# A minibinder against glutamine--fructose-6-phosphate aminotransferase

The starting design is a 65-residue helical minibinder that lays its first and fourth helices across a largely helical surface of glutamine--fructose-6-phosphate aminotransferase [isomerizing]. All structures and binding outcomes here are computed predictions, not measurements.

Target sequence: MRKMPHKVQAILNISKSIEEIAGNFYRTKDFLYLGRGINYPAVQEGALKLKEISYIHAEAYAAGEMKHGPIALIDENLPVVVVSPNDSTYQKTCANIEEVLARRGKVLLFTDHESHDMASRVESVFTLPSTTYELQPLLSVIPLQLLAYYIANLLGTDVDQPRNLAKSVTVE

Starting binder: QDKEEALKASMVFSRAMNSKDFKAFLNKTAEEYREFFREEGITNPDFIERLVEIAKLLKKHFEKQ

Predicted complex (target, then binder):
């Protein structure tokens, strides 16, 4: 826990790279989010936030559920956010990324593994600081919230009242 | 023990980041952050201060927007 503020700052220092990717995908109709184990709640939170603030259809799946439907939706027009830490879920998550790539999906990879095996095959890679297993969701949620925020900002700057989004409380 | 409180801190923070009132969360004072984390059941004073420090980093980042 002592080092976490420094690790959070390191994530905030890559926020411009996340903003650039948001610029490539803010007009997309759908997003898919994948995560395993402790990372599933983090991708679930990311997908929920994107839906809430951007109206983009976003769904999170535990990566073991891809064969039950989501895999049929994957094509080159679908960005797929993947949280893939270097933990016990690593190999299974890599297999899920391969399934997405076989369908030409656009993978946005968030990983604490500097030399991630899939890094050269995905649309984008965001390297996060490593931490203990129990603290991974704290670090993982931040870049996914930044992505959702930047997408919504780009959509909001196309609407009449960006100041009202910053100041107004419309619903409790 | 420390693992259990670390997981709790992680989950509390994740929920705060996804809150409908995220902008209200960012607008808290330092003491309001401490009260928030204590009310969520975080008891370790060092964890509370690290979470407050993190919340302040986020606040500063989003003020630049």
């Amino acid at each position: 826990m002592r080092k976490m503020p420094h690790k959070v700052q390191a994530i905030l220092n890559i926020s411009k790279s996340i903003e650039e990717i948001a610029g490539n995908f803010y007009r997309t109709k759908d997003f898919l989010y994948l995560g395993r184990g402790i990372n599933y709640p983090a991708v679930q939170e990311g997908a929920l936030k994107l839906k809430e603030i951007s109206y983009i259809h976003a769904e999170a799946y535990a990566a073991g559920e891809m064969k039950h439907g989501p895999i049929a939706l994957i094509d080159e027009n679908l960005p797929v956010v993947v949280v893939s830490p270097n933990d016990s879920t690593y190999q299974k998550t890599c297999a899920n990324i391969e399934e997405v790539l076989a369908r030409r999906g656009k993978v946005l990879l968030f990983t604490d593994h500097e030399s991630h095996d899939m890094a050269s095959r995905v649309e984008s890679v965001f390297t996060l600081p490593s931490t203990t297993y129990e603290l991974q969701p704290l670090l993982s949620v931040i870049p996914l919230q930044l992505l959702a925020y930047y997408i919504a900002n780009l959509l909001g700057t196309d609407v009449d009242q960006p100041r009202n989004l910053a100041k107004s409380v419309t619903v409790e | 023990q420390d693992k259990e409180e670390a997981l709790k801190a992680s989950m509390v923070f994740s929920r705060a980041m996804n809150s409908k009132d995220f902008k209200a969360f960012l607008n808290k004072t330092a003491e309001e952050y401490r009260e928030f984390f204590r009310e969520e059941g975080i008891t370790n004073p060092d964890f509370i201060e690290r979470l407050v420090e993190i919340a302040k980093l986020l606040k500063k980042h989003f003020e630049k927007q």

On binder helix 1, Ser10 hydrogen-bonds to the backbone of target Glu134, while Phe13 and Met17 cover a hydrophobic patch formed by target Leu138, Val141 and Ile142. Helix 4 runs from the target's N-terminus past its Pro5, Val8 and Leu12, ending with binder His61 and Phe62 beside target Tyr150 and Tyr149.

## Helix 4 and its neighbours

For the R50Q variant, binding to the target probably improves. Arg50, on binder helix 4, rests against target Met1, Arg2 and Pro5. Glutamine keeps those contacts and adds hydrogen bonds to the backbone of Met1, Arg2 and Met4. A neutral amide plausibly suits this exposed backbone better than a positive charge beside target Arg2 and Lys3. The variant becomes the baseline, the design on which the next round builds.

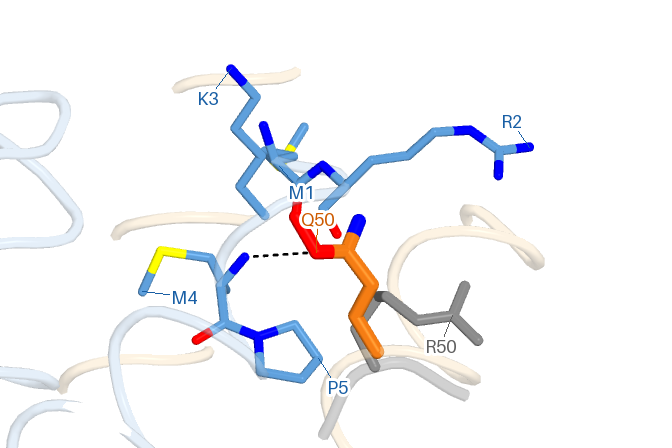
R50Q beside target Met1 to Pro5, with the old side chain in gray, the new one in orange and target residues in blue. Dashes in these pictures mark polar contacts in a single prediction; the discussion ignores those that don't recur across predictions.

When L7A/K23F/F62Y is introduced into the baseline, predicted binding improves. On binder helix 2, Lys23 has no steady partner, whereas Phe23 lies against target Tyr149, Asp160, Gln161, Pro162 and Leu165. Binder Tyr62 keeps the ring contacts with target Leu146 and Tyr149 and adds a hydrogen bond to Gln145. On helix 1, Ala7 gives up target Ile38 but still meets Glu134. The new aromatic surface and hydrogen bond are both plausible contributors, though this round cannot separate them. All three mutations are carried forward.

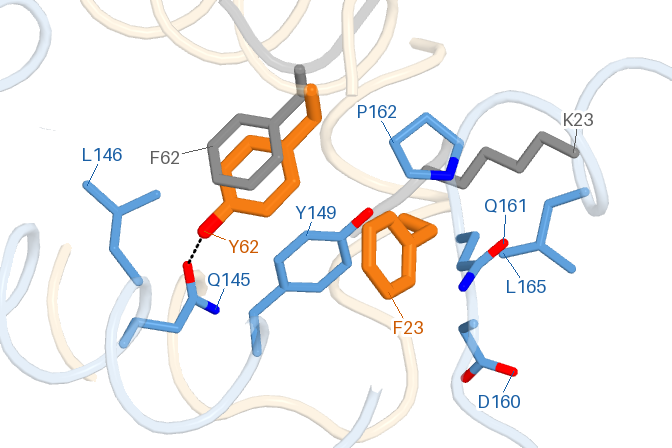
F62Y and K23F with target Gln145, Leu146, Tyr149, Asp160 to Pro162, and Leu165.

Against the target, the H61F variant is predicted to perform on par with the baseline. Binder His61 touches target Leu12 and hydrogen-bonds to Tyr150. Phenylalanine cannot make that bond, but adds contact with target Ser15 and Leu146, which looks like an even trade. The baseline keeps histidine.

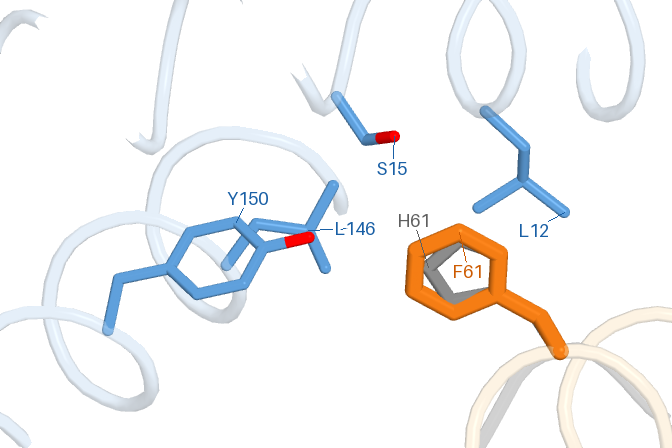
H61F among target Leu12, Ser15, Leu146 and Tyr150.

E49W is likely neutral for binding, relative to the baseline. Neither glutamate nor tryptophan at this helix 4 position makes lasting contact with the target, so the large ring apparently has nothing to bury itself against. The mutation is not kept.

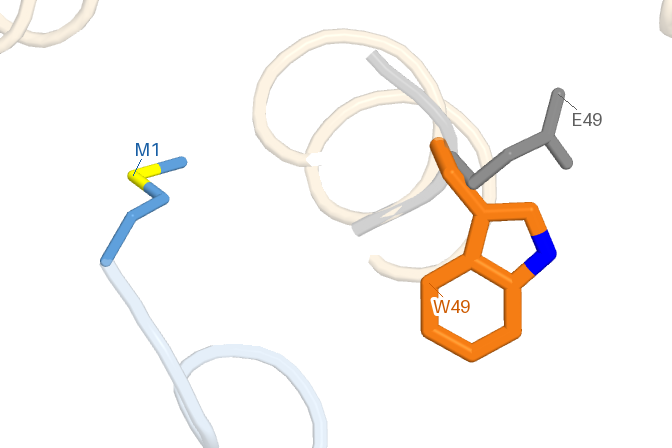
E49W shown with target Met1.

## Around the target's N-terminus and Glu134

After A6D, the computed affinity for the target is about the same. Ala6, on binder helix 1, touches target Leu135. Aspartate retains that contact, reaches Glu134 and forms a salt bridge with target Arg2. The cost of desolvating a carboxylate near the acidic Glu134 may cancel the gain, and alanine stays.

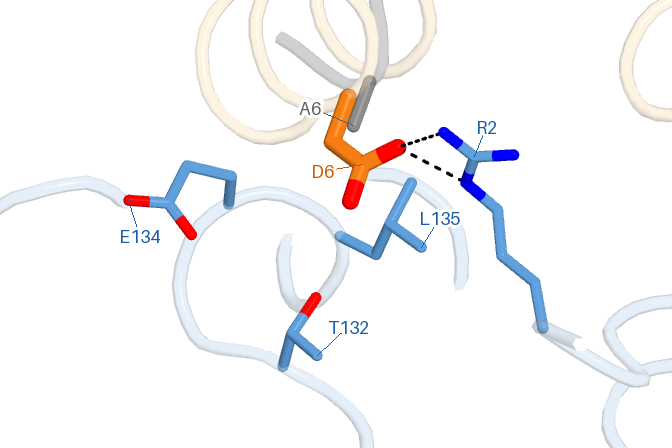
A6D with target Arg2, Glu134 and Leu135.

When introduced into this binder, Q50M/E53L/I54L is predicted to impair binding. All three sit on helix 4. Met50 and Leu54 both reach target Leu138, and Leu53 meets target Pro5 as the glutamate does. However, methionine loses the bond from Gln50 to the target's Met4 backbone, and binder His61 lets go of target Tyr150. The extra hydrophobic contact seems a poor substitute, and the baseline stands.

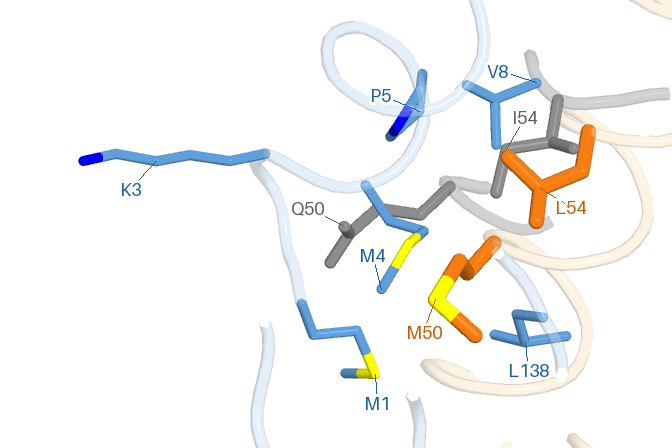
I54L and Q50M against target Met1, Met4, Pro5, Val8 and Leu138.

For the S10M/F22H/L57F variant, binding probably deteriorates sharply. In the baseline, Ser10 bonds to the backbone of target Glu134 and touches Pro137, Phe22 on helix 2 leans on target Gln145, and Leu57 on helix 4 meets target Pro5 and Gln9. The variant cannot be placed reliably on the target, so there are no new contacts to interpret. Crowding at the small serine's site is one possible cause. None of the mutations is kept.

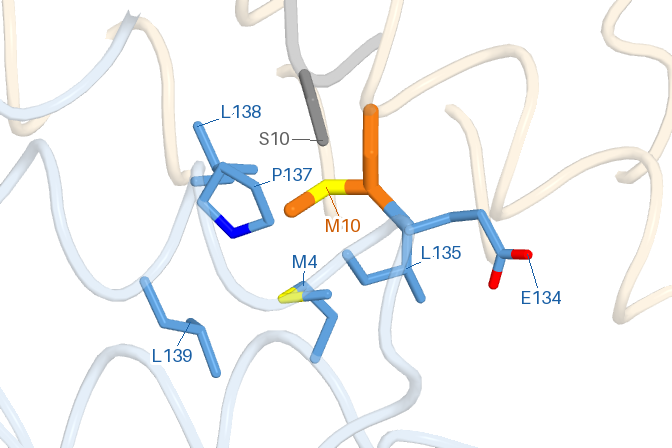
S10M with target Glu134, Leu135, Pro137 and Leu138.

## Helix 2 and the binder's C-terminus

When A6G/F22P/Q65N is introduced into the baseline, predicted binding declines steeply. Gly6 only grazes target Glu134 and Leu135, and Pro22 loses target Gln145 and merely brushes Lys49. The binder's terminal Gln65 lies against target Tyr149 and hydrogen-bonds to Tyr150, while the shorter asparagine hardly reaches either. Glycine and proline also tend to destabilize helices, which may compound these losses. The set is dropped.

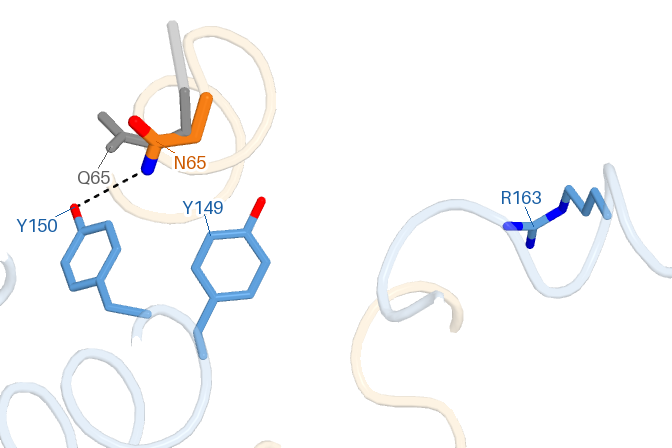
Q65N with target Tyr149, Tyr150 and Arg163.

The F23W variant is expected to perform about as well as the baseline. Tryptophan covers the same target residues as Phe23, from Tyr149 to Leu165, and adds a hydrogen bond to the backbone of target Val159. The site seems to accept either aromatic ring, with no evident reward for the extra bond. Phe23 remains.

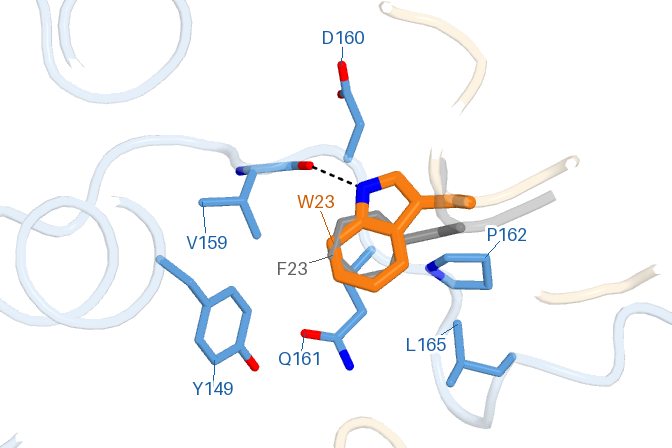
F23W with target Tyr149, Val159 to Pro162, and Leu165.

## The helical face around target Leu138 and Gln145

S10W/E49F/E53Y is likely to be severely detrimental to binding. Trp10 contacts target Ala42, Pro137 and Leu138 but forfeits the serine's bond to the Glu134 backbone, and binder Lys3 loses Glu134 too. Phe49 finds no partner, and Tyr53 simply preserves the contact with target Pro5. Position 10 is the natural suspect, since both bulky replacements accompany large predicted losses, but neither is tested alone. The baseline is unchanged.

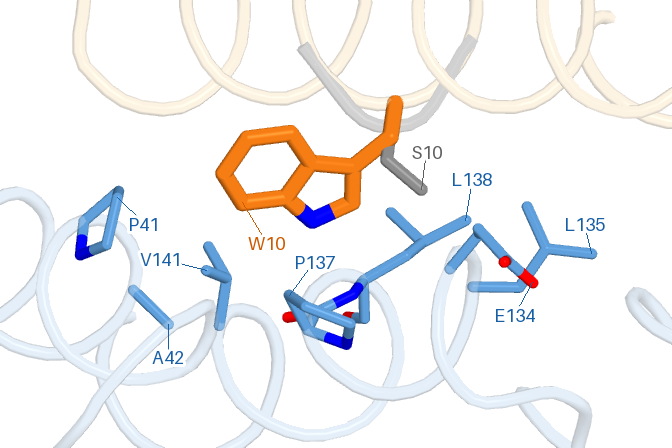
S10W with target Ala42, Glu134, Pro137 and Leu138.

After Q50M/I54Y/Y62I, the modelled affinity is far lower. No trustworthy arrangement of the complex emerges, so only the old contacts offer clues. The mutations remove the side chains that hydrogen-bond to target Met4 and Gln145, and put a large ring where binder Ile54 fits against target Met4, Pro5 and Val8. Any of these could matter, and none is carried forward.

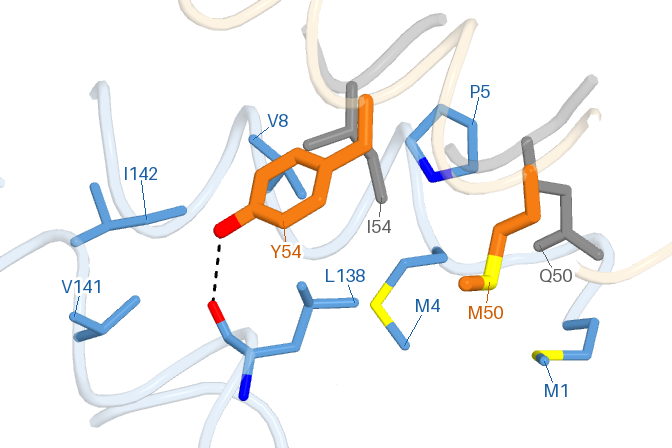
I54Y and Q50M with target Met1, Met4, Pro5, Val8 and Leu138.

Introducing K20Y/N27M/Y62M into this binder is predicted to impair binding greatly. Lys20, in a binder loop, and Asn27, on helix 2, only skim the target, and their replacements gain nothing. Met62 still touches target Tyr149 but loses Leu146 and the bond to Gln145. Binder Phe22 also leaves Gln145, and Gln50 loses its backbone bond. Removing Tyr62 seems the likeliest cause, and the variant is set aside.

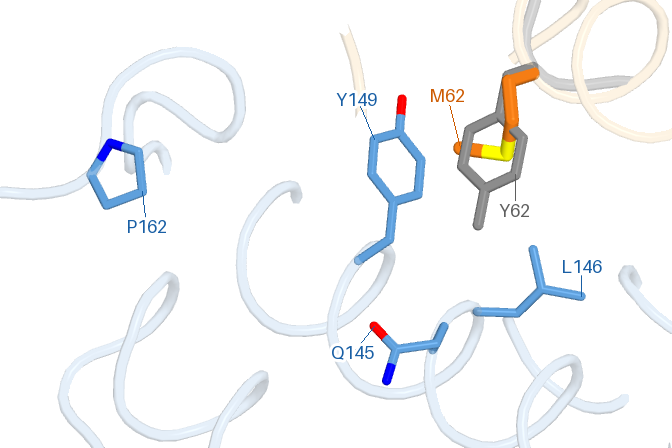
Y62M beside target Gln145, Leu146, Tyr149 and Pro162.

Against the target, the M17L/I54M/H61G variant is predicted to perform far worse than the baseline. Leu17 keeps its main-chain bond to target Gln145 but loses the methionine's packing against Val141, Ile142 and Gln145. Gly61 scarcely reaches target Leu12 and has no bond to Tyr150. Met54 retains the isoleucine's contacts and adds target Leu138. Lost packing on both helices probably outweighs that addition, and the mutations are discarded.

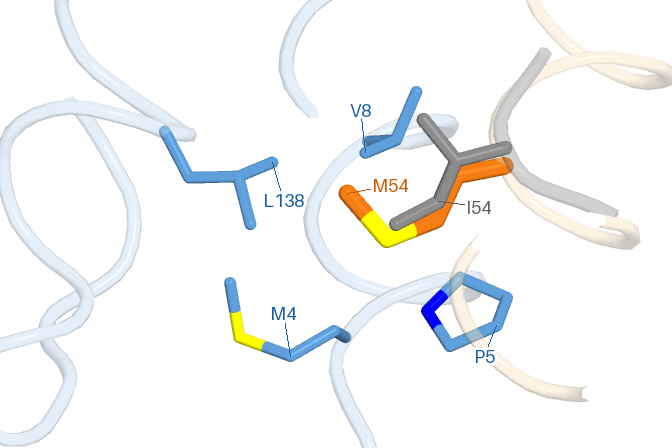
I54M against target Met4, Pro5, Val8 and Leu138.

Relative to the baseline, M17S/Q50M/E53L is likely detrimental to binding. Ser17 hydrogen-bonds to target Gln145 but no longer covers Val141 and Ile142. Met50 touches target Met1 and Met4 without bonding to the backbone, and Leu53 stays on target Pro5. The result fits a need for reach at position 17 and an amide at 50, without saying how much each contributes. Nothing is kept.

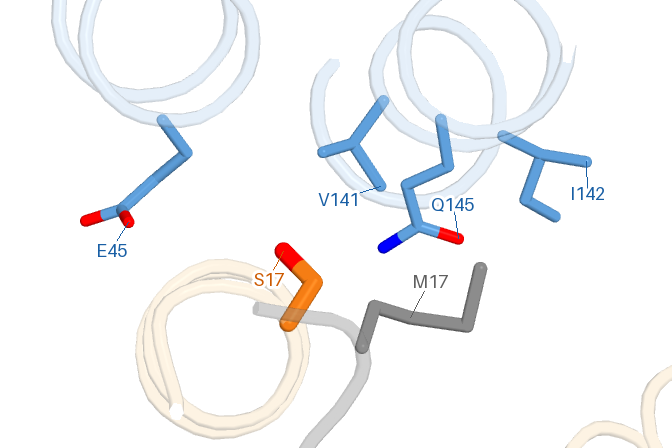
M17S with target Glu45, Val141, Ile142 and Gln145.

## The two ends of helix 4 and the Tyr149 patch

After Q50F, the predicted affinity is lower. The ring contacts target Met1, Met4, Pro5 and Leu138, but the bond to the Met4 backbone is gone. The bond from binder His61 to target Tyr150 also disappears, though H61F suggests that loss can be tolerated. This single mutation supports the inference that position 50 gains more from backbone hydrogen bonding than from hydrophobic bulk. Gln50 stays.

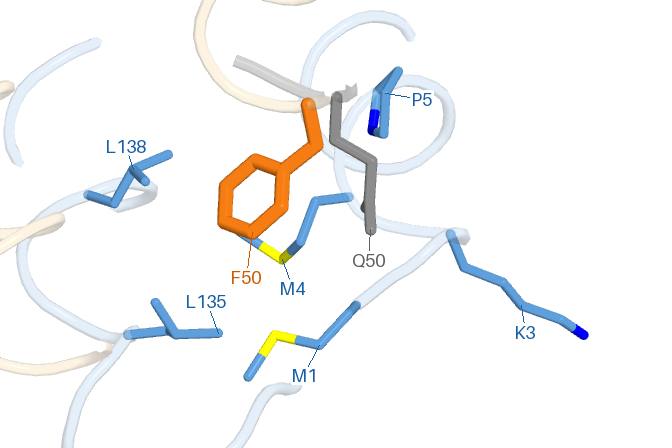
Q50F with target Met1, Met4, Pro5 and Leu138.

When introduced into this binder, K64Q has essentially no effect on predicted binding. Lys64 sits at the end of binder helix 4 without a steady target partner, and glutamine finds none either. Its charge appears unimportant to the interface, and the baseline keeps lysine.

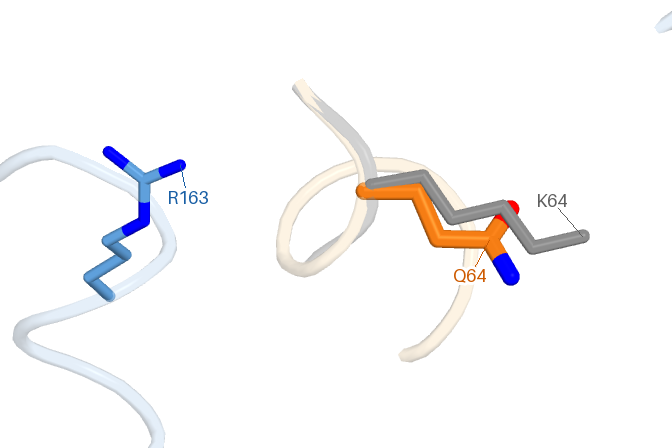
K64Q shown with target Arg163.

For the K64M variant, binding probably persists unchanged. Methionine likewise stays clear of the target, so a hydrophobic side chain seems no more useful here than a polar one. It is not adopted.

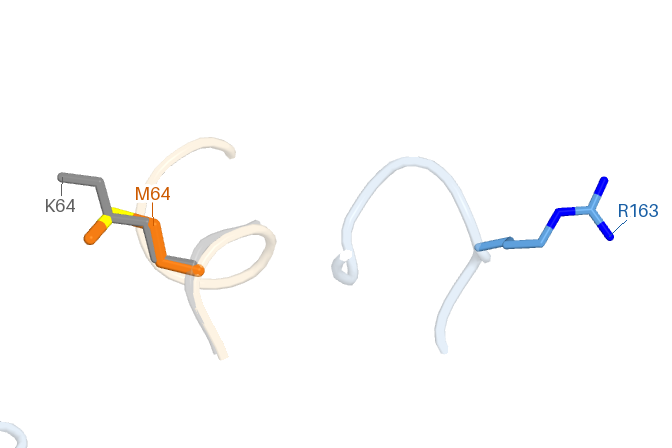
K64M shown with target Arg163.

When F23M/Y62L/Q65K is introduced into the baseline, modelled binding declines sharply. Met23 holds none of the phenylalanine's contacts, Leu62 only brushes target Leu146 and has no bond to Gln145, and Lys65 leaves target Tyr149 and Tyr150. All three original side chains touch Tyr149, so the set appears to undo this whole end of the interface, although no single mutation can be blamed. The baseline is retained.

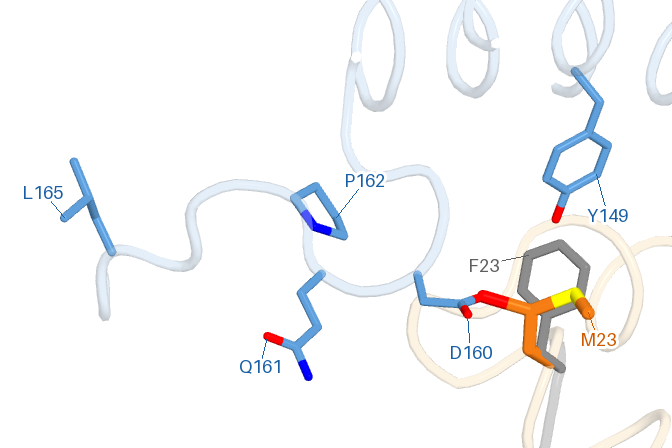
F23M with target Tyr149, Asp160 to Pro162, and Leu165.

## The whole interface

The best design of the run is L7A/K23F/R50Q/F62Y, assembled in the first two rounds and predicted to bind better than the start, with a confidently modelled interface.

Final binder: QDKEEAAKASMVFSRAMNSKDFFAFLNKTAEEYREFFREEGITNPDFIEQLVEIAKLLKKHYEKQ

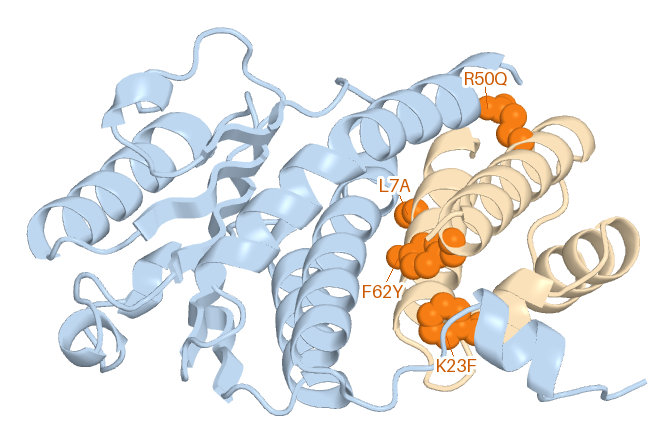
The final complex, with the target in pale blue, the binder in pale orange and the side chains changed by L7A/K23F/R50Q/F62Y as orange spheres.

The predictions favor a hydrophobic middle flanked by well-placed hydrogen bonds. The clearest preference is at binder position 50, where glutamine bonds to the target's N-terminal backbone and outperforms both arginine and phenylalanine. Around target Tyr149, they favor phenylalanine or tryptophan at binder position 23, a tyrosine at 62 that reaches target Gln145, and glutamine at 65. Between these ends, they favor a small hydrogen-bonding serine at 10, a long hydrophobic methionine at 17, and retaining binder Phe22 and Ile54. Apart from position 50, these preferences rest largely on grouped mutations and are less certain.

Binder position 61 accepts histidine or phenylalanine and position 6 alanine or aspartate, while the single changes at 49 and 64 offer nothing. The predictions argue against bulk at 10, glycine or proline in the contacting helices, nonaromatic replacements at 23 and 62, and trading the amide at 50 for more hydrophobic surface.